Side-chain swaps in a minibinder against a Fulvivirga TerB family protein

This site on the TerB family tellurite resistance protein from Fulvivirga poses a problem of mixed chemistry: a tyrosine and two methionines lie among acidic residues and lysines, so a binder must cover nonpolar surface while accommodating charges of both signs.

Target sequence: MIFRRKSSKEEAKKLEESHLKNLMVLAKADGHLSEIELHLLEAIAHRIGLTKEDISTIEQQLDKIEFVLPEKYDDRLEQFEDLLTLMAIDGNIDPEEEEICRKFGKHYELMEATIEKMIDKHR

Starting 73-residue binder: QSERERLKDEVSDLFDRFQRKYQAALKAGEDAAFVSEESYEKVQSEFEDLRLDRRDDIEALRKLKAKLERYLQ

All structures and binding outcomes here are computed estimates, untested by experiment. Initially, binder helix 1 lies along target E71 to D74, while helix 2 reaches from target Y73 to K121. Each step is made on, and compared with, the working design, meaning the best so far. Swaps always refer to the binder.

1. D16S and Q19Y change helix 1 residues that rest against target K72 and Y73, respectively. Predicted binding goes up, and both swaps are kept. Binder S16 hydrogen-bonds to the target Y73 backbone, while Y19 retains the Y73 contact and bonds to the target E109 backbone. These bonds may outweigh the losses, which include the salt bridge from binder R20 to target E71.

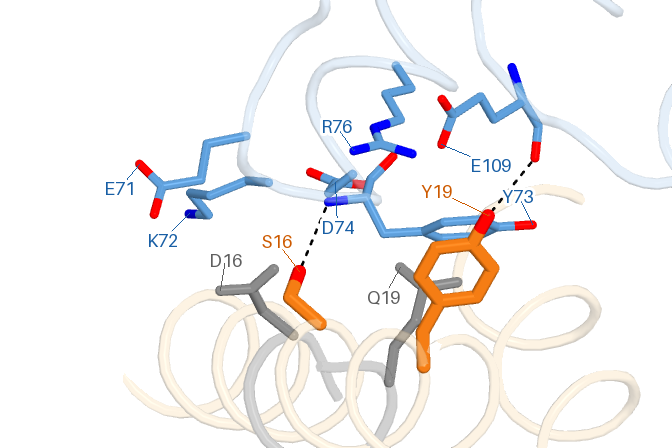
D16S and Q19Y near target K72, Y73 and E109, with old side chains gray, new ones orange and target residues blue. These views use one predicted model apiece and draw its polar contacts as dashes; the discussion ignores those that don't recur across predictions.

2. F15H, Q44V and F47R alter three neighbors of target Y73: both phenylalanines touch it, and the glutamine hydrogen-bonds to it. Carrying these swaps, the binder forms a much weaker predicted interaction. No reliable placement emerges. Putting a charge in place of the F47 ring is a plausible cause, though not an isolated one.

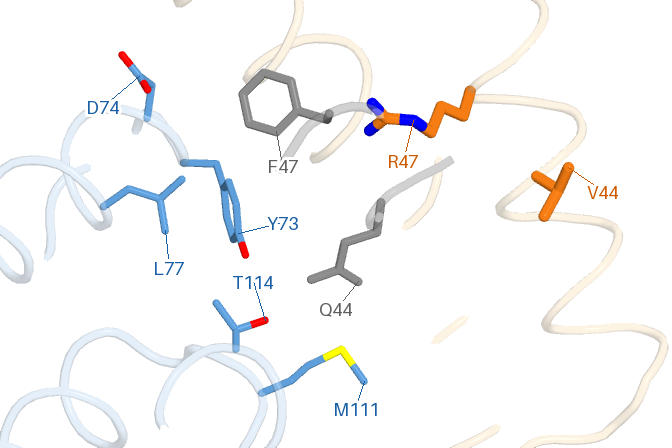
F47R and Q44V overlaid on the earlier design's pose, near target Y73, D74 and M111.

3. Q44V and E48D shorten helix 2 residues that hydrogen-bond to target Y73, with binder E48 also bonding to target T114. The pair shifts modelled binding very favorably and joins the working design. Binder V44 and E41 now meet target M111, and D48 preserves both hydrogen bonds. Nonpolar contact with methionine and a less flexible acid may both contribute.

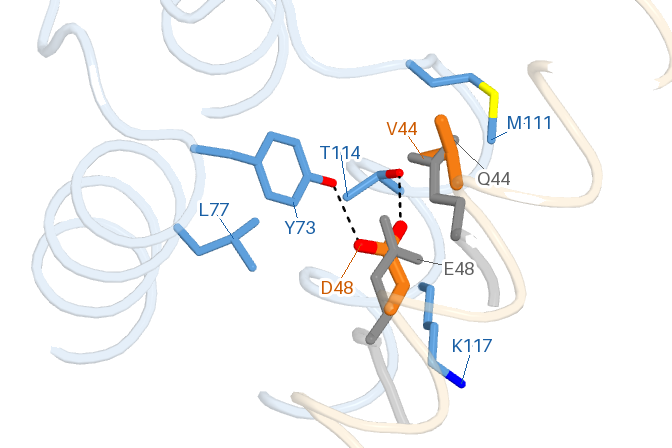
E48D and Q44V with target Y73, M111 and T114.

4. F47V replaces a ring lying against target Y73. L52Y replaces a leucine nestled among target K117, M118 and K121. The prediction is a much worse binder, with no dependable complex to inspect. Valine may be too short to cover the target tyrosine, or the new tyrosine may fit the leucine's site poorly.

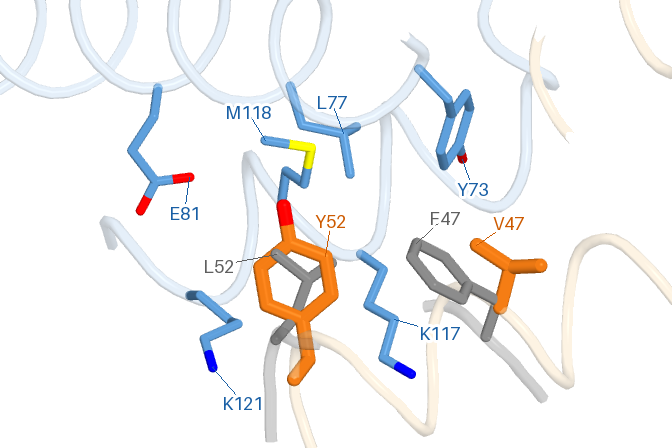
L52Y and F47V with target Y73, K117, M118 and K121.

5. S12N changes a serine that grazes target D74, and Y19L removes a tyrosine that touches target Y73 and hydrogen-bonds to R76 and the E109 backbone. Together they weaken predicted binding. Binder L19 keeps only the Y73 contact, and binder K27 loses its salt bridge to target E109. Leucine's shorter reach and lack of a hydroxyl probably contribute.

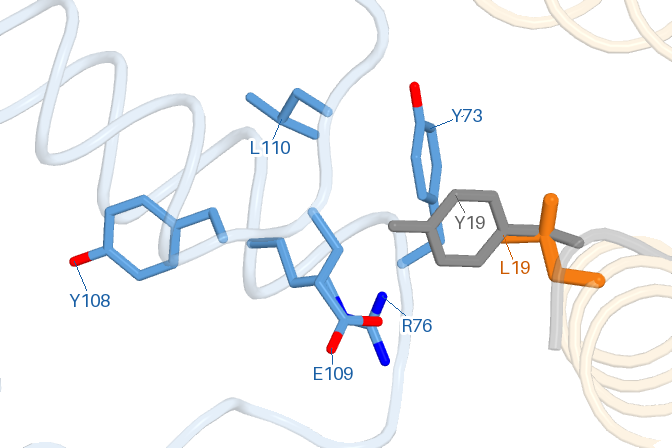
Y19L with target Y73, R76 and E109.

6. V44L, R51H and D53K change helix 2, where the valine touches target M111, the arginine pairs with target D74 and E81, and the aspartate pairs with target K117 and K121. The modelled complex seems far more loosely bound, and its geometry is uncertain. Likely liabilities are a short, mostly neutral histidine facing the acids and a lysine facing like charges.

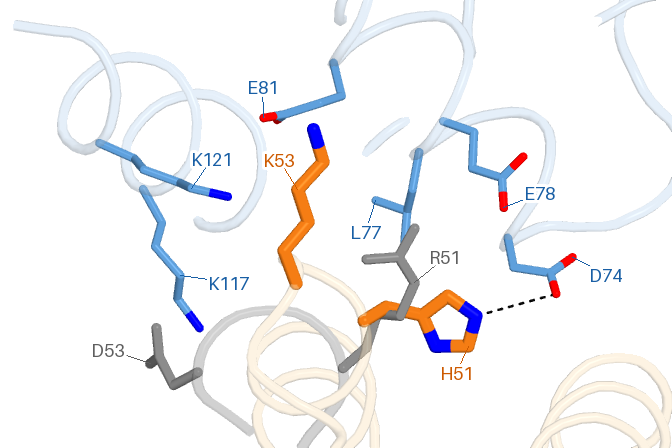
R51H and D53K with target D74, E81, K117 and K121.

7. R51Y and L52Y replace the arginine bridging target D74 and E81 and the leucine against target K117, M118 and K121. Computed binding drops sharply. Binder Y51 lies on target D74 and L77, while Y52 touches target M118 and hydrogen-bonds to E81. These contacts apparently cannot replace the salt bridges and the backbone hydrogen bond to target K121.

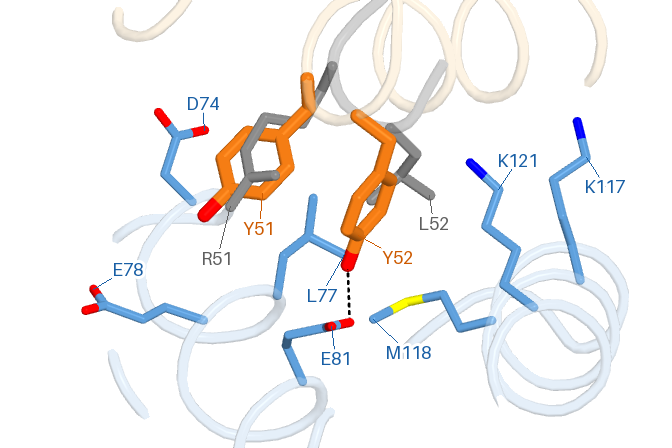
L52Y and R51Y with target D74, L77, E81 and M118.

8. S16I removes the serine bonded to the target Y73 backbone, and E41I changes a helix 2 contact with target M111. With both, the expected interaction is much weaker than the working design's. The binder cannot be placed with confidence, but isoleucine at position 16 lacks a hydroxyl and may crowd the target backbone.

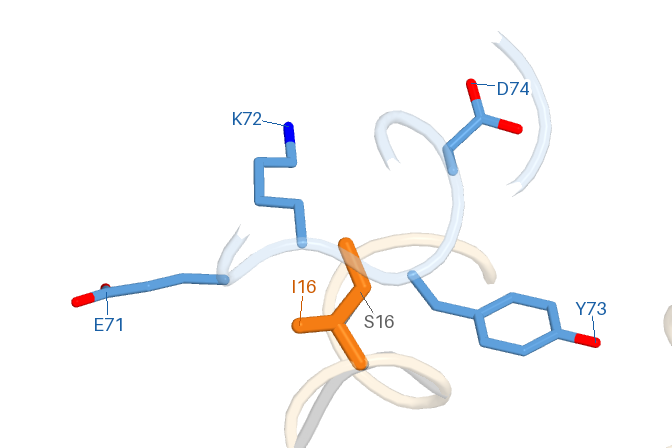
S16I overlaid on the earlier design's pose, near target K72 and Y73.

9. E41D shortens the acid resting on target M111, and D53E lengthens the one paired with target K117 and K121. Predicted binding shifts very unfavorably. Binder D41 still touches the methionine, but E53 only brushes the lysines. Since the charges are unchanged, carboxylate placement probably matters.

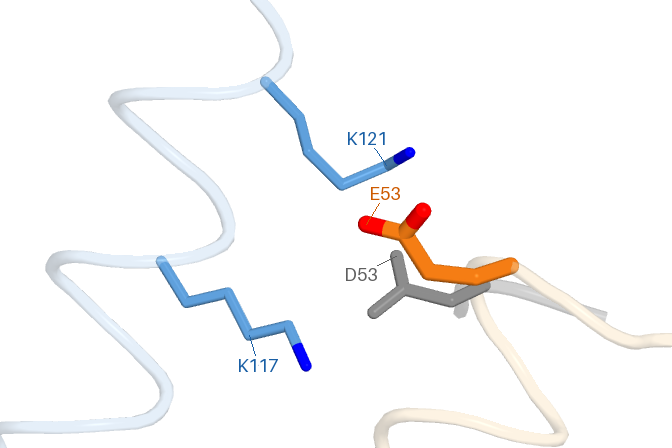
D53E with target K117 and K121.

10. D31A changes a loop residue without a regular target partner, while R51V and D53E change the residues bridging target D74 and E81, and K117 and K121, respectively. This is predicted to be a much worse binder. Binder A31 remains uninvolved, V51 touches only target L77, and E53 pairs only with target K117. The lost salt bridges are the likely cost.

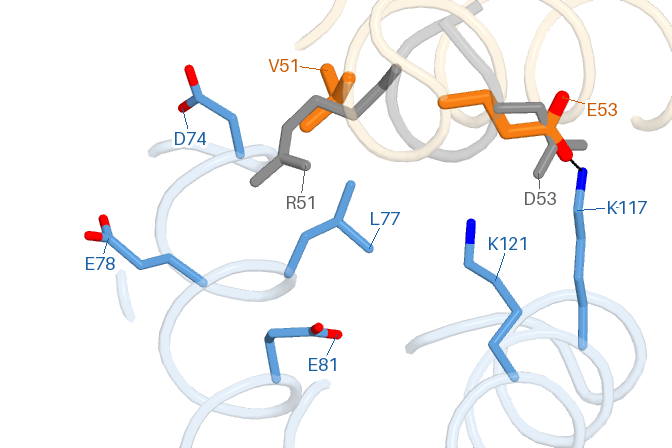
R51V and D53E with target D74, L77, E81, K117 and K121.

11. K27R changes the helix 1 lysine paired with target E109, and V43L changes a helix 2 residue outside the interface. The swaps have essentially no effect on predicted binding and are not kept. Binder R27 scarcely reaches the glutamate and L43 finds no partner, suggesting that this salt bridge contributes little.

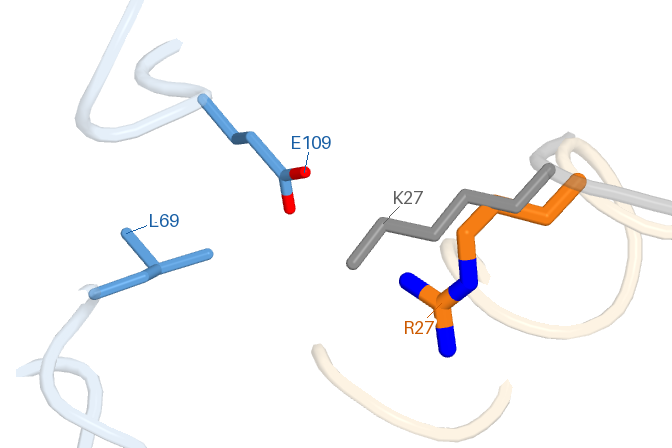
K27R with target L69 and E109.

12. S16G and F47V trim two partners of target Y73, the first bonded to its backbone and the second lying against it. The computed complex seems far more loosely bound. Neither new residue keeps a consistent contact, and binder R51 loses its bridge to target E81. Reduced coverage of the tyrosine is a likely cause, and glycine may also destabilize helix 1.

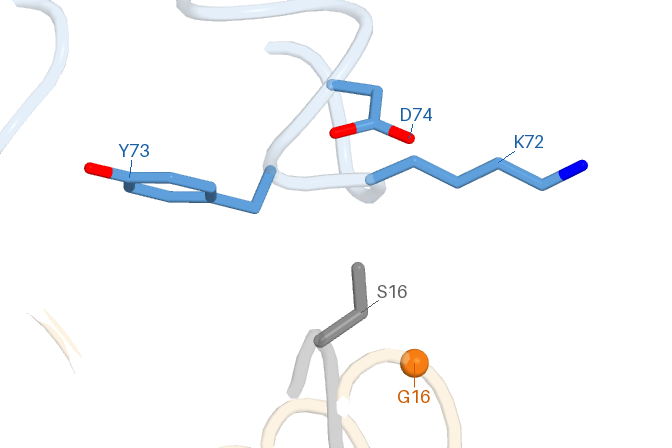
S16G with target K72, Y73 and D74.

13. S16A, R20A and F47N change residues that meet the target at the Y73 backbone, E71 and Y73, respectively. Predicted binding falls steeply, and no trustworthy arrangement is found. As in step 12, losing both the serine hydroxyl and the phenyl ring may loosen the hold on target Y73.

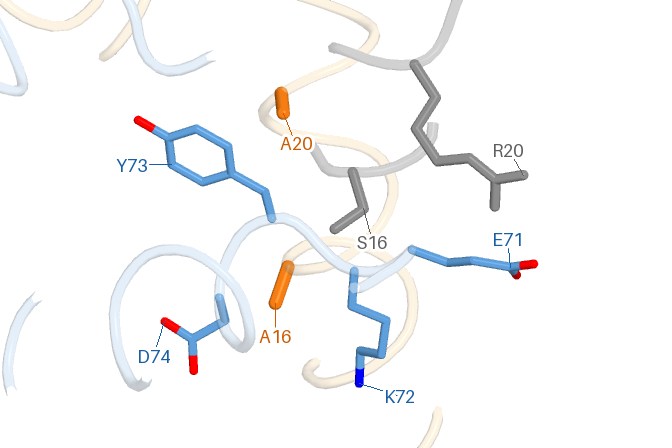
S16A and R20A overlaid on the earlier design's pose, near target E71 and Y73.

14. S12T alters a marginal contact with target D74, and D53Q neutralizes the partner of target K117 and K121. Carrying these, the binder forms a far weaker modelled interaction. Binder T12 stays marginal, Q53 disengages, and S16, Y19 and K27 lose polar contacts. Removing the charge may unsettle the wider interface, although threonine could contribute.

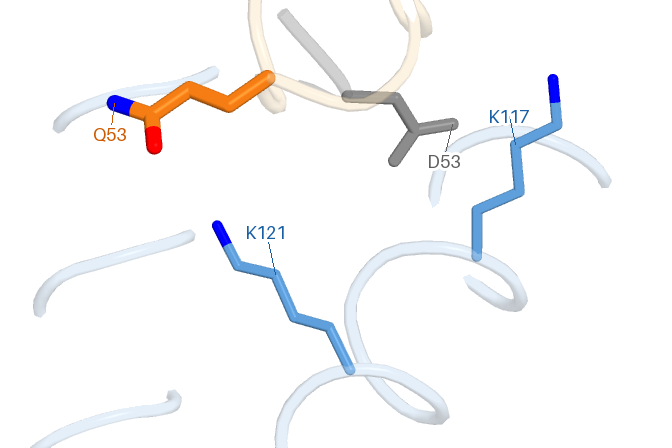
D53Q with target K117 and K121.

15. F15I replaces a helix 1 ring against target Y73, and D48E lengthens the acid bonded to target Y73 and T114. In the working design, they shift expected binding very unfavorably, leaving no reliable model of the contacts. Glutamate made both bonds in earlier designs, so the branched isoleucine is suspect, but the reversal may also undo part of step 3.

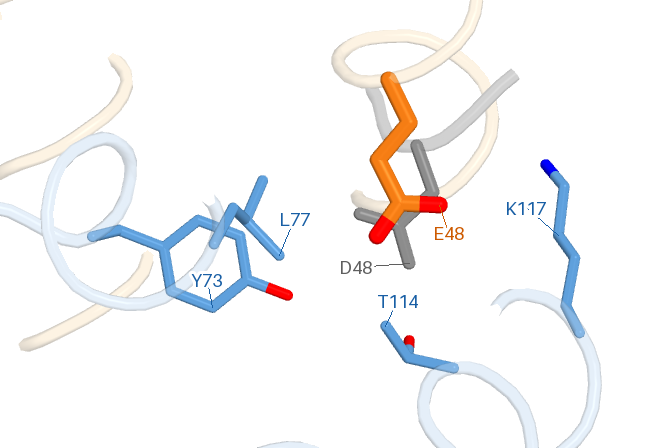
D48E with target Y73 and T114.

16. R4A and Y40F change residues in helices 1 and 2 that lack stable target contacts, while F15H changes a ring touching target Y73. The prediction is a better binder, and all three swaps are kept. Binder A4 stays uninvolved, H15 retains its contact, and F40 now meets target M111. Binder Y19 trades its hydrogen bond to target R76 for one to the M111 backbone. Closer engagement of this methionine may explain the gain, though no swap is tested alone.

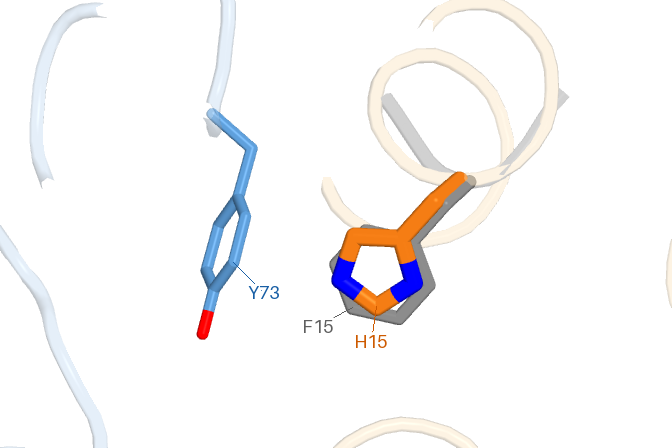
F15H with target Y73.

17. F47Y adds a hydroxyl to the ring beside target Y73, and D49K reverses the charge paired with target K117. Predicted binding is about unchanged, and neither is adopted. Binder Y47 keeps the ring contact and hydrogen-bonds to target D74, while K49 hardly meets target K117. Either both changes are minor or a gain offsets a loss.

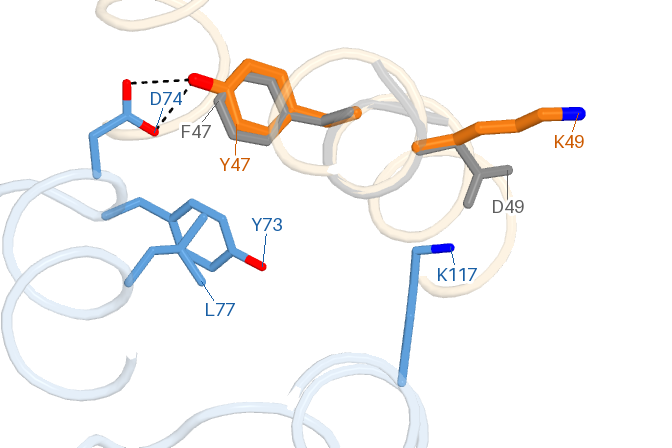
F47Y and D49K with target Y73, D74 and K117.

18. D13R changes a helix 1 residue with no persistent partner, and R20K replaces the arginine bonded to the target E71 backbone. The modelled complex seems about as tightly bound, so the working design stands. Binder R13 remains free, K20 only skims target E71, and binder D53 loses its bridge to target K117. Both lost interactions may be dispensable while the bridge to target K121 remains.

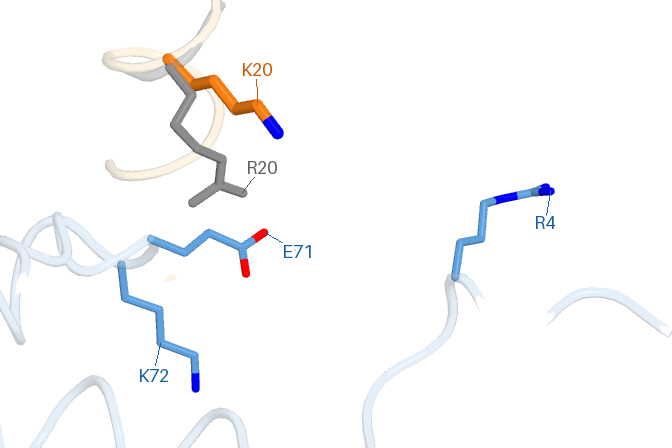
R20K with target R4, E71 and K72.

The best design is that of step 16, which carries R4A, F15H, D16S, Q19Y, Y40F, Q44V and E48D. It is predicted to bind far better than the start, with a confidently modelled interface.

Final sequence: QSEAERLKDEVSDLHSRFYRKYQAALKAGEDAAFVSEESFEKVVSEFDDLRLDRRDDIEALRKLKAKLERYLQ

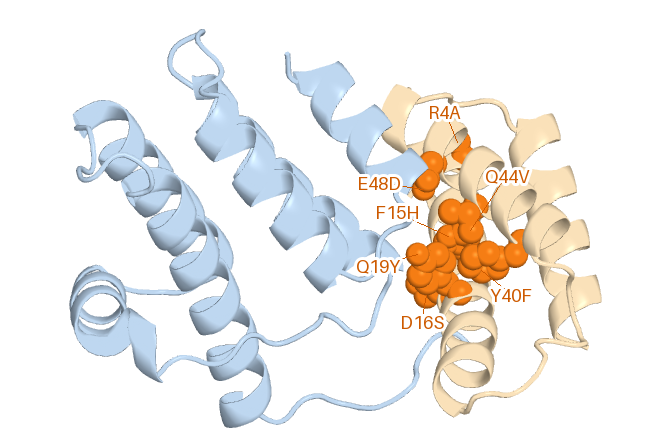
The final complex, with the target pale blue, the binder pale orange and side chains that differ from the start as orange spheres.

The predictions favor a binder that surrounds target Y73 with rings at positions 15, 19 and 47 and short hydrogen-bonding side chains at 16 and 48, namely serine and aspartate. Tyrosine at 19 also reaches the target backbone at E109 and M111, while nonpolar binder F40 and V44 cover that methionine. Further along helix 2, they favor arginine at 51 for target D74 and E81, leucine at 52 against target M118, and aspartate at 53 for the target lysines, perhaps chiefly K121.

Because every step combines swaps, these assignments remain inferences. Binder positions 13, 20, 27 and 49 appear tolerant. The predictions disfavor designs that lose the ring at 15, 19 or 47, give up serine at 16 or arginine at 51, put tyrosine at 52, or change the length or charge of the acid at 53.